# Fitting a nanobody to a helical surface of a DUF5071 protein

A protein surface that mixes aromatic rings with carboxylates poses a double problem. A binder must cover the rings with nonpolar atoms while leaving the charges in contact with water or a polar partner. The target here, a DUF5071 domain-containing protein from Bacillales, presented such a surface, mostly on helices.

Target sequence: MVEKTVVYFLELADEQLIIELPALFQLVKENKIMKTPALATRLLRFPNEITPFIFELFESDSEIAMKEWSLDYLVPGLPFFVKIALEDVLQRIAQSPNEEEKLVKLDEKANSVLSDFI

Starting nanobody (VHH) sequence: QVQLVESGGGLVQAGGSLRLSCAASGRRVSFNLEAWFRQAPGKEREFVAAVKRNGRTYYADSVKGRFTISRDNAKNTVFLQMNSLKPEDTAVYYCAAQQYIRGLLFAGLTTYWGQGTQVTVSS

Computed backbone of the complex, before any changes:
């Protein structure tokens, strides 16, 4: 079995990467694929296709490292009208973080993203 | 299928006004977000204005105070009132709408685009 790495996904054809998005997001969640800026840049080519996974991520009570990576590298790079669609889930983190989110200051990161909307 | 149809474009002198309309045709759909974009020759498509379902509006800095986005919920139509037009506003204007569906079997963000309407502002 060929082990899938970040390089494997970065080098996929666009159509095949879209098909493999569920597997990719699961591997990132499991810390089997590194959370790199390059991966985020690749995914930003498909803002509509990745948005459901971003909603699921920010609605979860866990996955703190993945939330950090997303707020640092993924969400800020989305097209403005896609970012507006995410506003409510970002407001939840900014205004009502859970204990783990607050400890790593995800509320501050979410507020930073929201401040760029204006 | 949903189609967005722009109207109201045309030729206008600098300082003049135009009102663009965007109507959704086909199946009745409730959009989360509606927006206007524009693309001048040789440039990338750029954001102009947006309105969320909750009524909050957003504007590019270049159009703040001159353009107003609004919607008529009864007619499922979004408008862009463009005042104090400048030659720099010359572009093809595109309507866009987003629908986010979240259900047991499907979650997705769908973006619909119109075919565009030309706005030309002469000196």
């Amino acid at each position: 079995m060929v082990e899938k790495t970040v390089v494997y996904f970065l080098e996929l054809a666009d159509e095949q990467l879209i098909i493999e998005l569920p597997a990719l997001f699961q591997l990132v969640k499991e810390n089997k694929i590194m959370k790199t800026p390059a991966l985020a840049t690749r995914l930003l080519r498909f803002p509509n296709e990745i948005t459901p996974f971003i909603f699921e991520l920010f609605e979860s009570d866990s996955e703190i490292a993945m939330k950090e990576w997303s707020l640092d590298y993924l969400v800020p790079g989305l097209p403005f009208f896609v970012k507006i669609a995410l506003e409510d889930v970002l407001q939840r983190i900014a205004q009502s973080p859970n204990e783990e989110e607050k400890l790593v200051k995800l509320d501050e990161k979410a507020n930073s993203v929201l401040s760029d909307f204006i | 299928q949903v189609q967005l149809v722009e109207s109201g474009g045309g030729l206008v002198q600098a300082g003049g006004s135009l009102r663009l309309s965007c109507a959704a045709s086909g199946r009745r759909v409730s959009f989360n977000l509606e927006a206007w974009f524009r693309q001048a020759p040789g440039k990338e498509r750029e954001f102009v204005a947006a309105v969320k379902r909750n009524g909050r509006t957003y504007y590019a800095d270049s159009v703040k105070g001159r353009f107003t986005i609004s919607r008529d919920n009864a007619k499922n139509t979004v408008f862009l009132q463009m005042n104090s037009l400048k030659p720099e506003d010359t572009a093809v204007y595109y309507c866009a709408a987003q629908q986010y569906i979240r259900g047991l079997l499907f979650a997705g963000l769908t973006t619909y685009w119109g075919q565009g309407t030309q706005v030309t502002v002469s000196s």

Residues are numbered sequentially along each chain, without an antibody numbering scheme. All structures, and all gains or losses in binding, were computed rather than measured.

In the starting model, the binder's Leu33, Phe37, Gln98 and Thr111 surrounded the target's Phe81, while its Phe47 and Tyr58 met the target's Phe80. The binder's Lys52 formed salt bridges with the target's Glu87 and Asp88, its Arg56 with Glu87, and its Arg102 with Glu59. Each trial mutated the working design, the best so far, and was compared with it.

## Trial 1: lysine in place of Arg102, threonine in place of Leu109

This CDR3 variant showed essentially unchanged predicted binding. Lys102 preserved the salt bridge to the target's Glu59, as suited another long cation. Leu109 had rested against the target's Asn48, Thr51 and Val82, but the shorter threonine found no lasting partner. The binder also shifted, giving up the Gln98 hydrogen bond and Thr111 contact to the target's Phe81. The contacts did not explain why these losses cost so little. Neither mutation was kept.

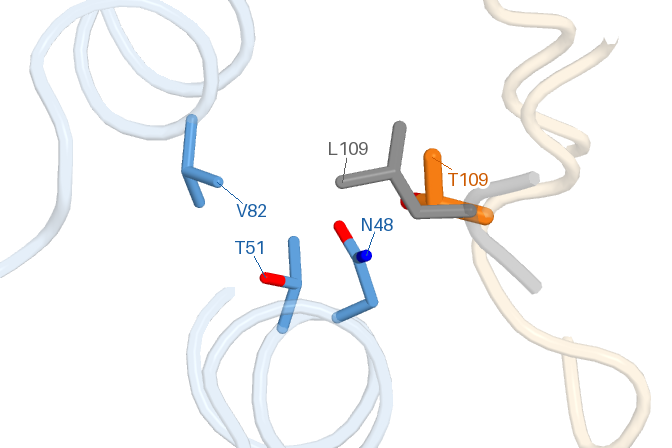
Threonine (orange) in place of the binder's Leu109 (gray), with the target's Asn48, Thr51 and Val82 (blue). In every panel, a dashed line is a polar contact in that particular model; the text follows the consensus of the predictions, so the two can differ.

## Trial 2: tyrosine in place of Leu33

The Tyr33 variant's predicted affinity sank below that of the working design. In CDR1, leucine had touched the target's Phe81 and Ile84. With tyrosine, the complex could not be modelled reliably, so its contacts were unknown. A large, rigid ring may have been too much for the space beside Phe81. Leucine stayed.

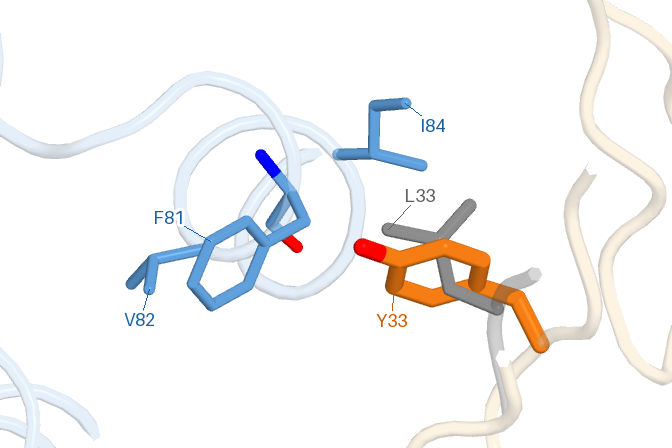
Tyrosine in place of the binder's Leu33, with the target's Phe81, Val82 and Ile84.

## Trial 3: asparagine in place of Tyr58, tyrosine in place of Arg102

Together, these mutations were expected to lower affinity. Tyr58, in CDR2, had served both chemistries of the site, lying against the target's Phe80 and Ile84 while hydrogen bonding to Glu87. Asparagine lacked its ring and reach, and tyrosine at 102 lacked the charge to pair with the target's Glu59. No trustworthy binding arrangement emerged, and either change could have been responsible. Both were dropped.

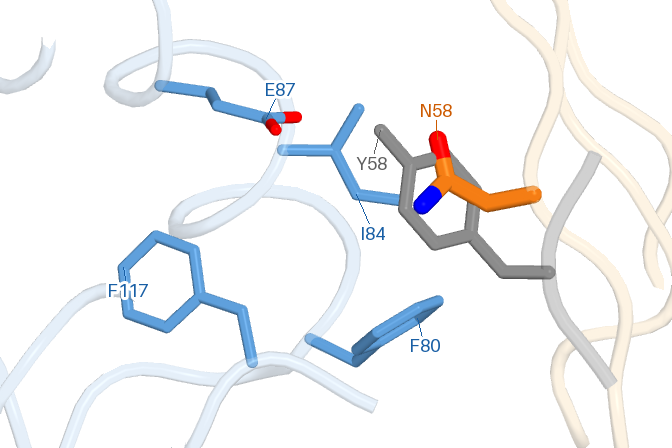
Asparagine in place of the binder's Tyr58, with the target's Phe80, Ile84, Glu87 and Phe117.

## Trial 4: serine in place of Tyr58, leucine in place of Thr111

This pair amounted to a downgrade in predicted binding, and the binder's placement was again uncertain. Serine retained a hydroxyl but not the ring that had covered the target's Phe80 and Ile84. Leucine added bulk in CDR3, where Thr111 had met the target's Phe81. Both pairs that removed Tyr58 had now fared worse, suggesting that it mattered, although neither isolated it. The starting sequence remained the working design.

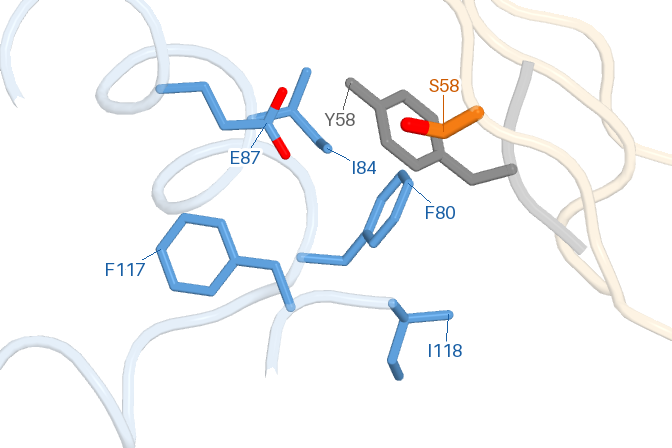
Serine in place of the binder's Tyr58, with the target's Phe80, Ile84, Glu87, Phe117 and Ile118.

## Trial 5: isoleucine in place of Gln98

With isoleucine introduced at this CDR3 position, computed affinity held about steady. Glutamine had both touched the target's Phe81 and hydrogen bonded to its backbone; isoleucine kept only the nonpolar contact. The binder's Tyr58 gained contact with the target's Phe117, while Leu109 parted from Val82 and Thr111 from Phe81. The hydrogen bond appeared replaceable, perhaps because a polar group must shed water to make one, but the exchange offered no advantage and was not adopted.

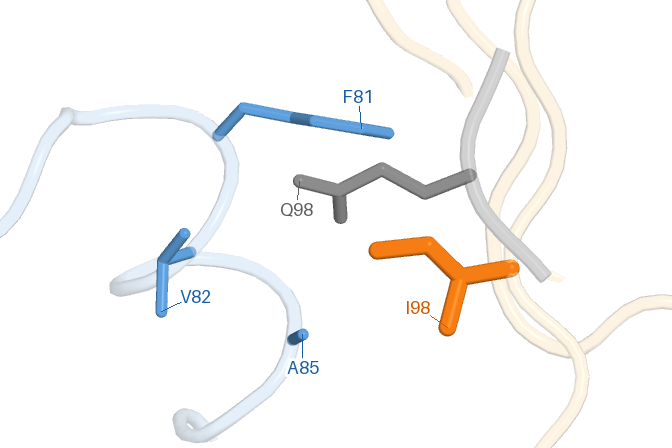
Isoleucine in place of the binder's Gln98, with the target's Phe81, Val82 and Ala85.

## Trial 6: leucine in place of Tyr100, isoleucine in place of Thr111

This CDR3 pair was predicted to bind more tightly than the working design. Tyr100 had touched the target's Phe55, and leucine reached Pro52 as well. Isoleucine kept threonine's branched shape and its contact with the target's Phe81, but offered hydrocarbon where there had been a hydroxyl. The binder's Leu109 also gained contact with the target's Pro52, and Arg56 settled against Glu87. A better nonpolar fit was a plausible cause, though neither mutation could be credited alone. Both entered the working design.

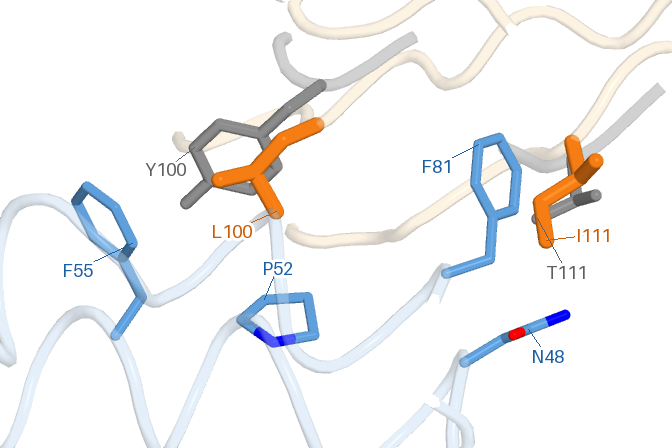
Leucine in place of the binder's Tyr100 and isoleucine in place of Thr111, with the target's Asn48, Pro52, Phe55 and Phe81.

## Trial 7: asparagine in place of Leu109

The Asn109 variant showed reduced predicted binding. Leucine in the new working design lay against the target's Asn48, Pro52 and Val82. Asparagine hydrogen bonded to Asn48 and touched Thr51, but left Pro52 and Val82. The new bond apparently did not repay the lost nonpolar contact, so leucine stayed. Threonine had been tolerated here, but alongside another mutation and with the binder repositioned, so leucine's value may have depended on its surroundings.

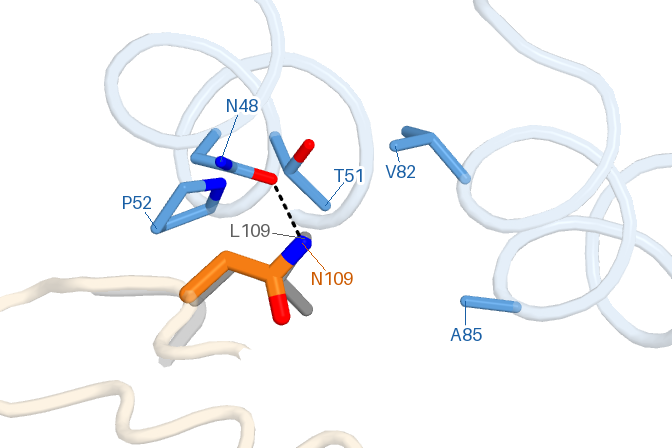
Asparagine in place of the binder's Leu109, with the target's Asn48, Thr51, Pro52, Val82 and Ala85.

## Trial 8: tyrosine in place of Ile111

The Tyr111 variant's modelled affinity fell below that of the working design. Like isoleucine, tyrosine touched the target's Phe81, and it extended to Asn48 too. However, the binder's Ala96 lost contact with Phe81, and Leu109 with the target's Pro52. The larger ring seemed to gain its reach at its neighbors' expense. Isoleucine was retained.

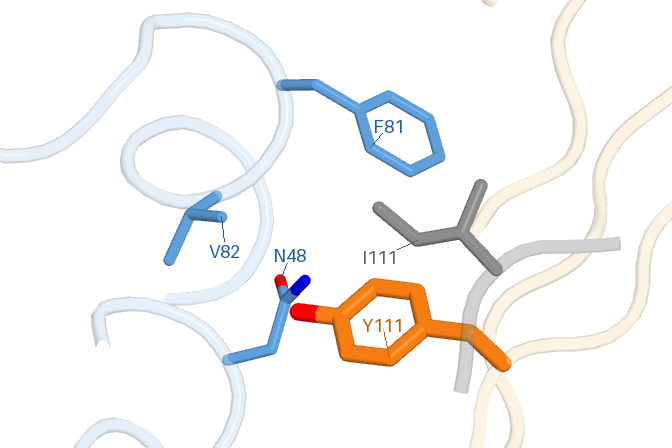
Tyrosine in place of the binder's Ile111, with the target's Asn48, Phe81 and Val82.

## Trial 9: threonine in place of Arg56, isoleucine in place of Leu109

These mutations were expected to weaken binding. In CDR2, the short, neutral threonine lost arginine's salt bridge to the target's Glu87 and made no stable contact instead. Isoleucine at 109 kept the target's Val82 but traded Asn48 and Pro52 for Thr51. The binder's Tyr58, Leu100 and Arg102 also withdrew from the target's Phe80, Pro52 and Phe55, respectively. Lost charge, altered branching or both could have accounted for the result, and neither mutation was kept.

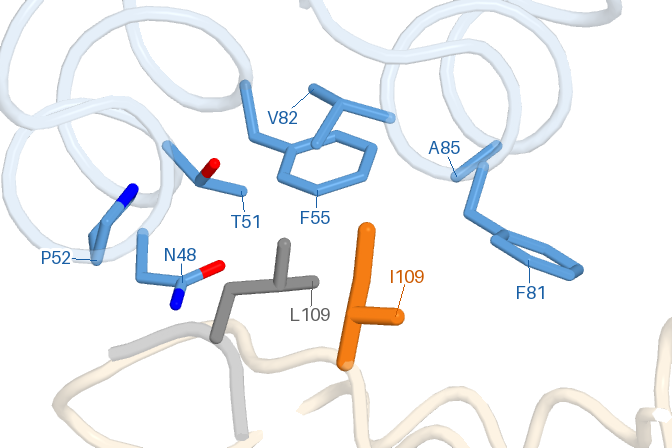
Isoleucine in place of the binder's Leu109, with target residues including Asn48, Thr51, Pro52 and Val82.

## Trial 10: aspartate in place of Asn32, arginine in place of Leu100

The predictions made this pair a downgrade to binding. Asn32, in CDR1, had only grazed the target's Ala85, and aspartate had no consistent partner. Arg100 kept the target's Phe55 and formed a salt bridge with Glu59, but gave up Pro52. The binder's Arg102 lost the target's Phe55, Arg56 lay less closely against Glu87, and Leu109 exchanged Asn48 for Ala85. A second cation at Glu59 may have been redundant, or aspartate may have been unwelcome near an acidic surface. Both were discarded.

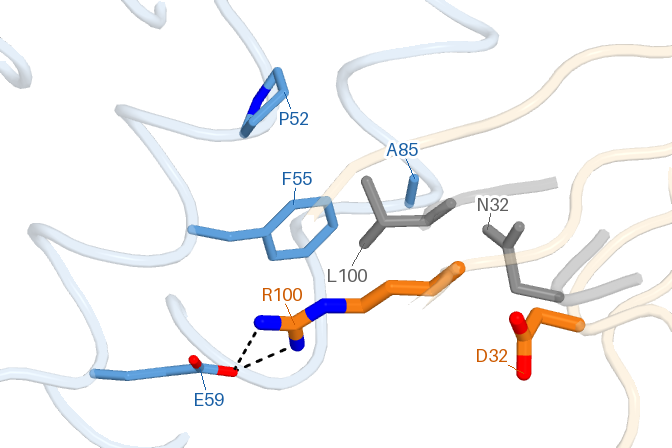
Arginine in place of the binder's Leu100 and aspartate in place of Asn32, with the target's Pro52, Phe55, Glu59 and Ala85.

## Trial 11: methionine in place of Glu34

With methionine introduced in CDR1, predicted affinity stayed about level. Neither side chain made persistent contact with the target, which probably explained why removing a charge mattered so little. Glutamate remained.

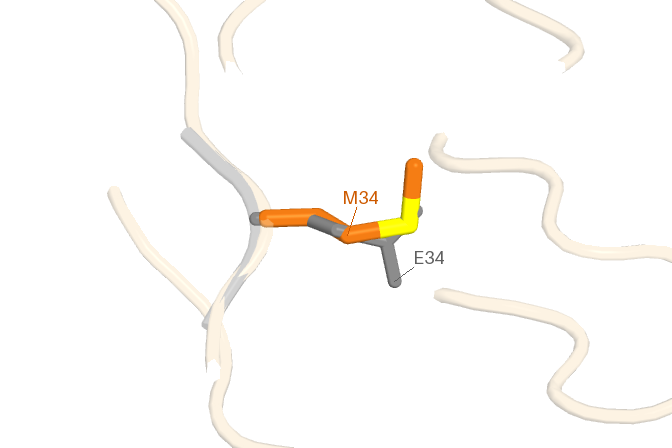
Methionine in place of the binder's Glu34, with no target residue near enough to be drawn.

## Trial 12: leucine in place of Gln98

The Leu98 variant was predicted to be nearly indistinguishable from the working design. It surrendered glutamine's hydrogen bond to the backbone of the target's Phe81 but spread across Phe81, Val82 and Ala85. Meanwhile the binder's Leu109 lost the target's Val82, and Tyr58 lost Phe80. As with isoleucine, gains and losses seemed to cancel, and glutamine stayed.

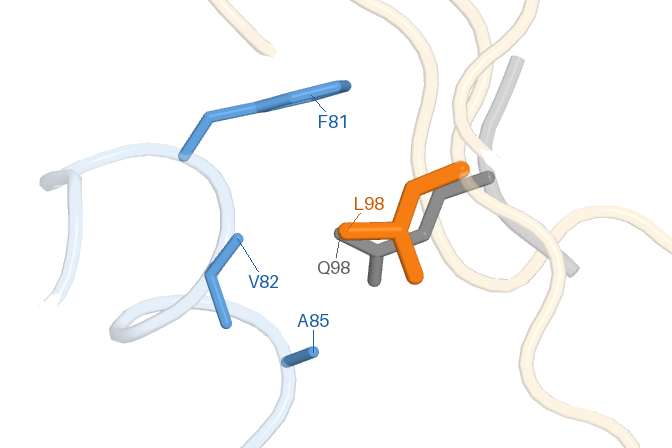
Leucine in place of the binder's Gln98, with the target's Phe81, Val82 and Ala85.

## Trial 13: arginine in place of Leu100, leucine in place of Arg102

This exchange showed poorer predicted binding. Arg100 took over the salt bridge to the target's Glu59 and touched Phe55, but lacked leucine's contact with Pro52. Leu102 engaged nothing steadily, whereas arginine there had met both Phe55 and Glu59. The binder's Leu109 left the target's Asn48, Pro52 and Val82 for Phe55. Composition and salt bridge were both preserved, so the loss probably reflected poorer packing. The original order was kept.

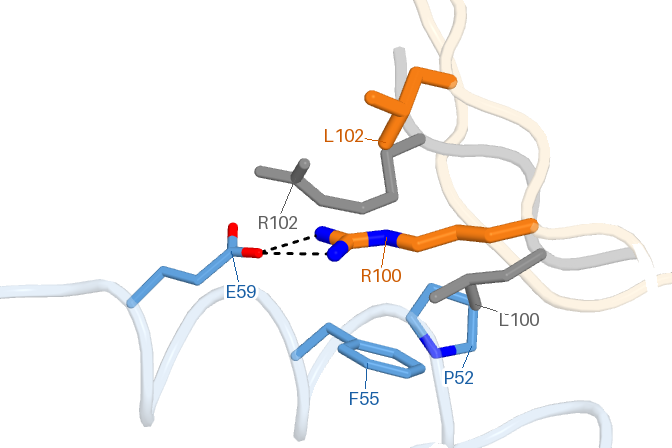
Arginine in place of the binder's Leu100 and leucine in place of Arg102, with the target's Pro52, Phe55 and Glu59.

## Trial 14: tyrosine in place of Gly108, aspartate in place of Leu109

This CDR3 variant's predicted affinity sank far below that of the working design. Tyrosine, like glycine, merely brushed the target's Pro52, while aspartate lost leucine's contacts with Asn48, Pro52 and Val82. The binder moved, and its Ala96 and Gln98 lost their hold on the target's Phe81, including the hydrogen bond. Burying a carboxylate against nonpolar groups is costly, and replacing glycine restricts a loop, so either mutation could have contributed. Neither was carried forward.

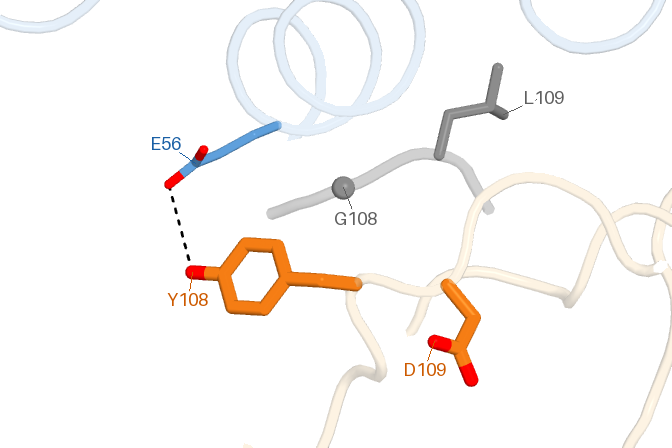
Aspartate in place of the binder's Leu109 and tyrosine in place of Gly108, with the target's Glu56 and the earlier binder superimposed on the new pose.

## Trial 15: alanine in place of Leu33

Alanine at this CDR1 position was expected to raise affinity greatly. It kept leucine's contact with the target's Phe81 but no longer reached Ile84. The binder's Ala96 also lost contact with Phe81, and Tyr58 lay less closely against the target's Glu87 while still hydrogen bonding to it. These losses did not explain the gain. Since tyrosine here had fared worse than leucine and alanine much better, a reasonable inference was that bulk crowded the space beside Phe81. Alanine joined the working design.

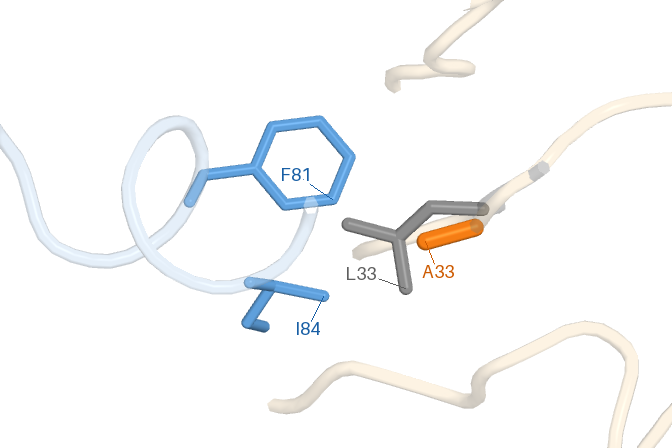
Alanine in place of the binder's Leu33, with the target's Phe81 and Ile84.

## The final design

The best design overall carried alanine in place of Leu33, leucine in place of Tyr100 and isoleucine in place of Thr111. Its interface was modelled with confidence, and its predicted binding far exceeded that of the start.

Final nanobody sequence: QVQLVESGGGLVQAGGSLRLSCAASGRRVSFNAEAWFRQAPGKEREFVAAVKRNGRTYYADSVKGRFTISRDNAKNTVFLQMNSLKPEDTAVYYCAAQQLIRGLLFAGLTIYWGQGTQVTVSS

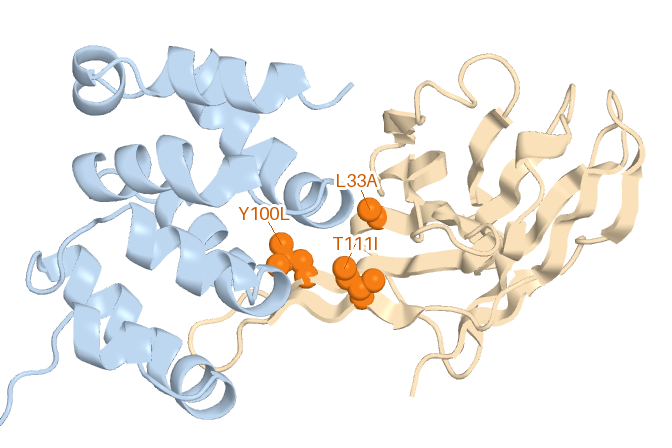
The whole final complex, with the target pale blue, the binder pale orange and the side chains that differ from the start as orange spheres.

## What this target wants from a binder

The predictions favored a close, uncrowded nonpolar pocket for the target's Phe81, lined by the binder's Ala33, Ala35, Phe37, Ala50, Gln98 and Ile111. Position 33 did best small, and position 98 accepted glutamine, isoleucine or leucine. Nearby, they favored leucine at 109 against the target's Asn48, Thr51, Pro52 and Val82, and, together with Ile111, leucine at 100 against Phe55.

The binder's aromatic Phe47 and Tyr58 covered the target's Phe80, with Tyr58 also reaching Ile84, Phe117 and Glu87. Long cations answered the target's acids: Lys52 at Glu87 and Asp88, Arg56 at Glu87, and Arg102 at Glu59. Support for binder positions 56, 58 and 102 came from paired mutations, while Phe47 and Lys52 were never varied.

The predictions disfavored tyrosine at binder positions 33 and 111 and asparagine at 109, as well as combinations that put aspartate at 109, put arginine at 100, or removed Tyr58 or the charges at 56 and 102. On this surface, an added hydrogen bond or salt bridge did not improve predicted binding when it came with the loss of nonpolar contact.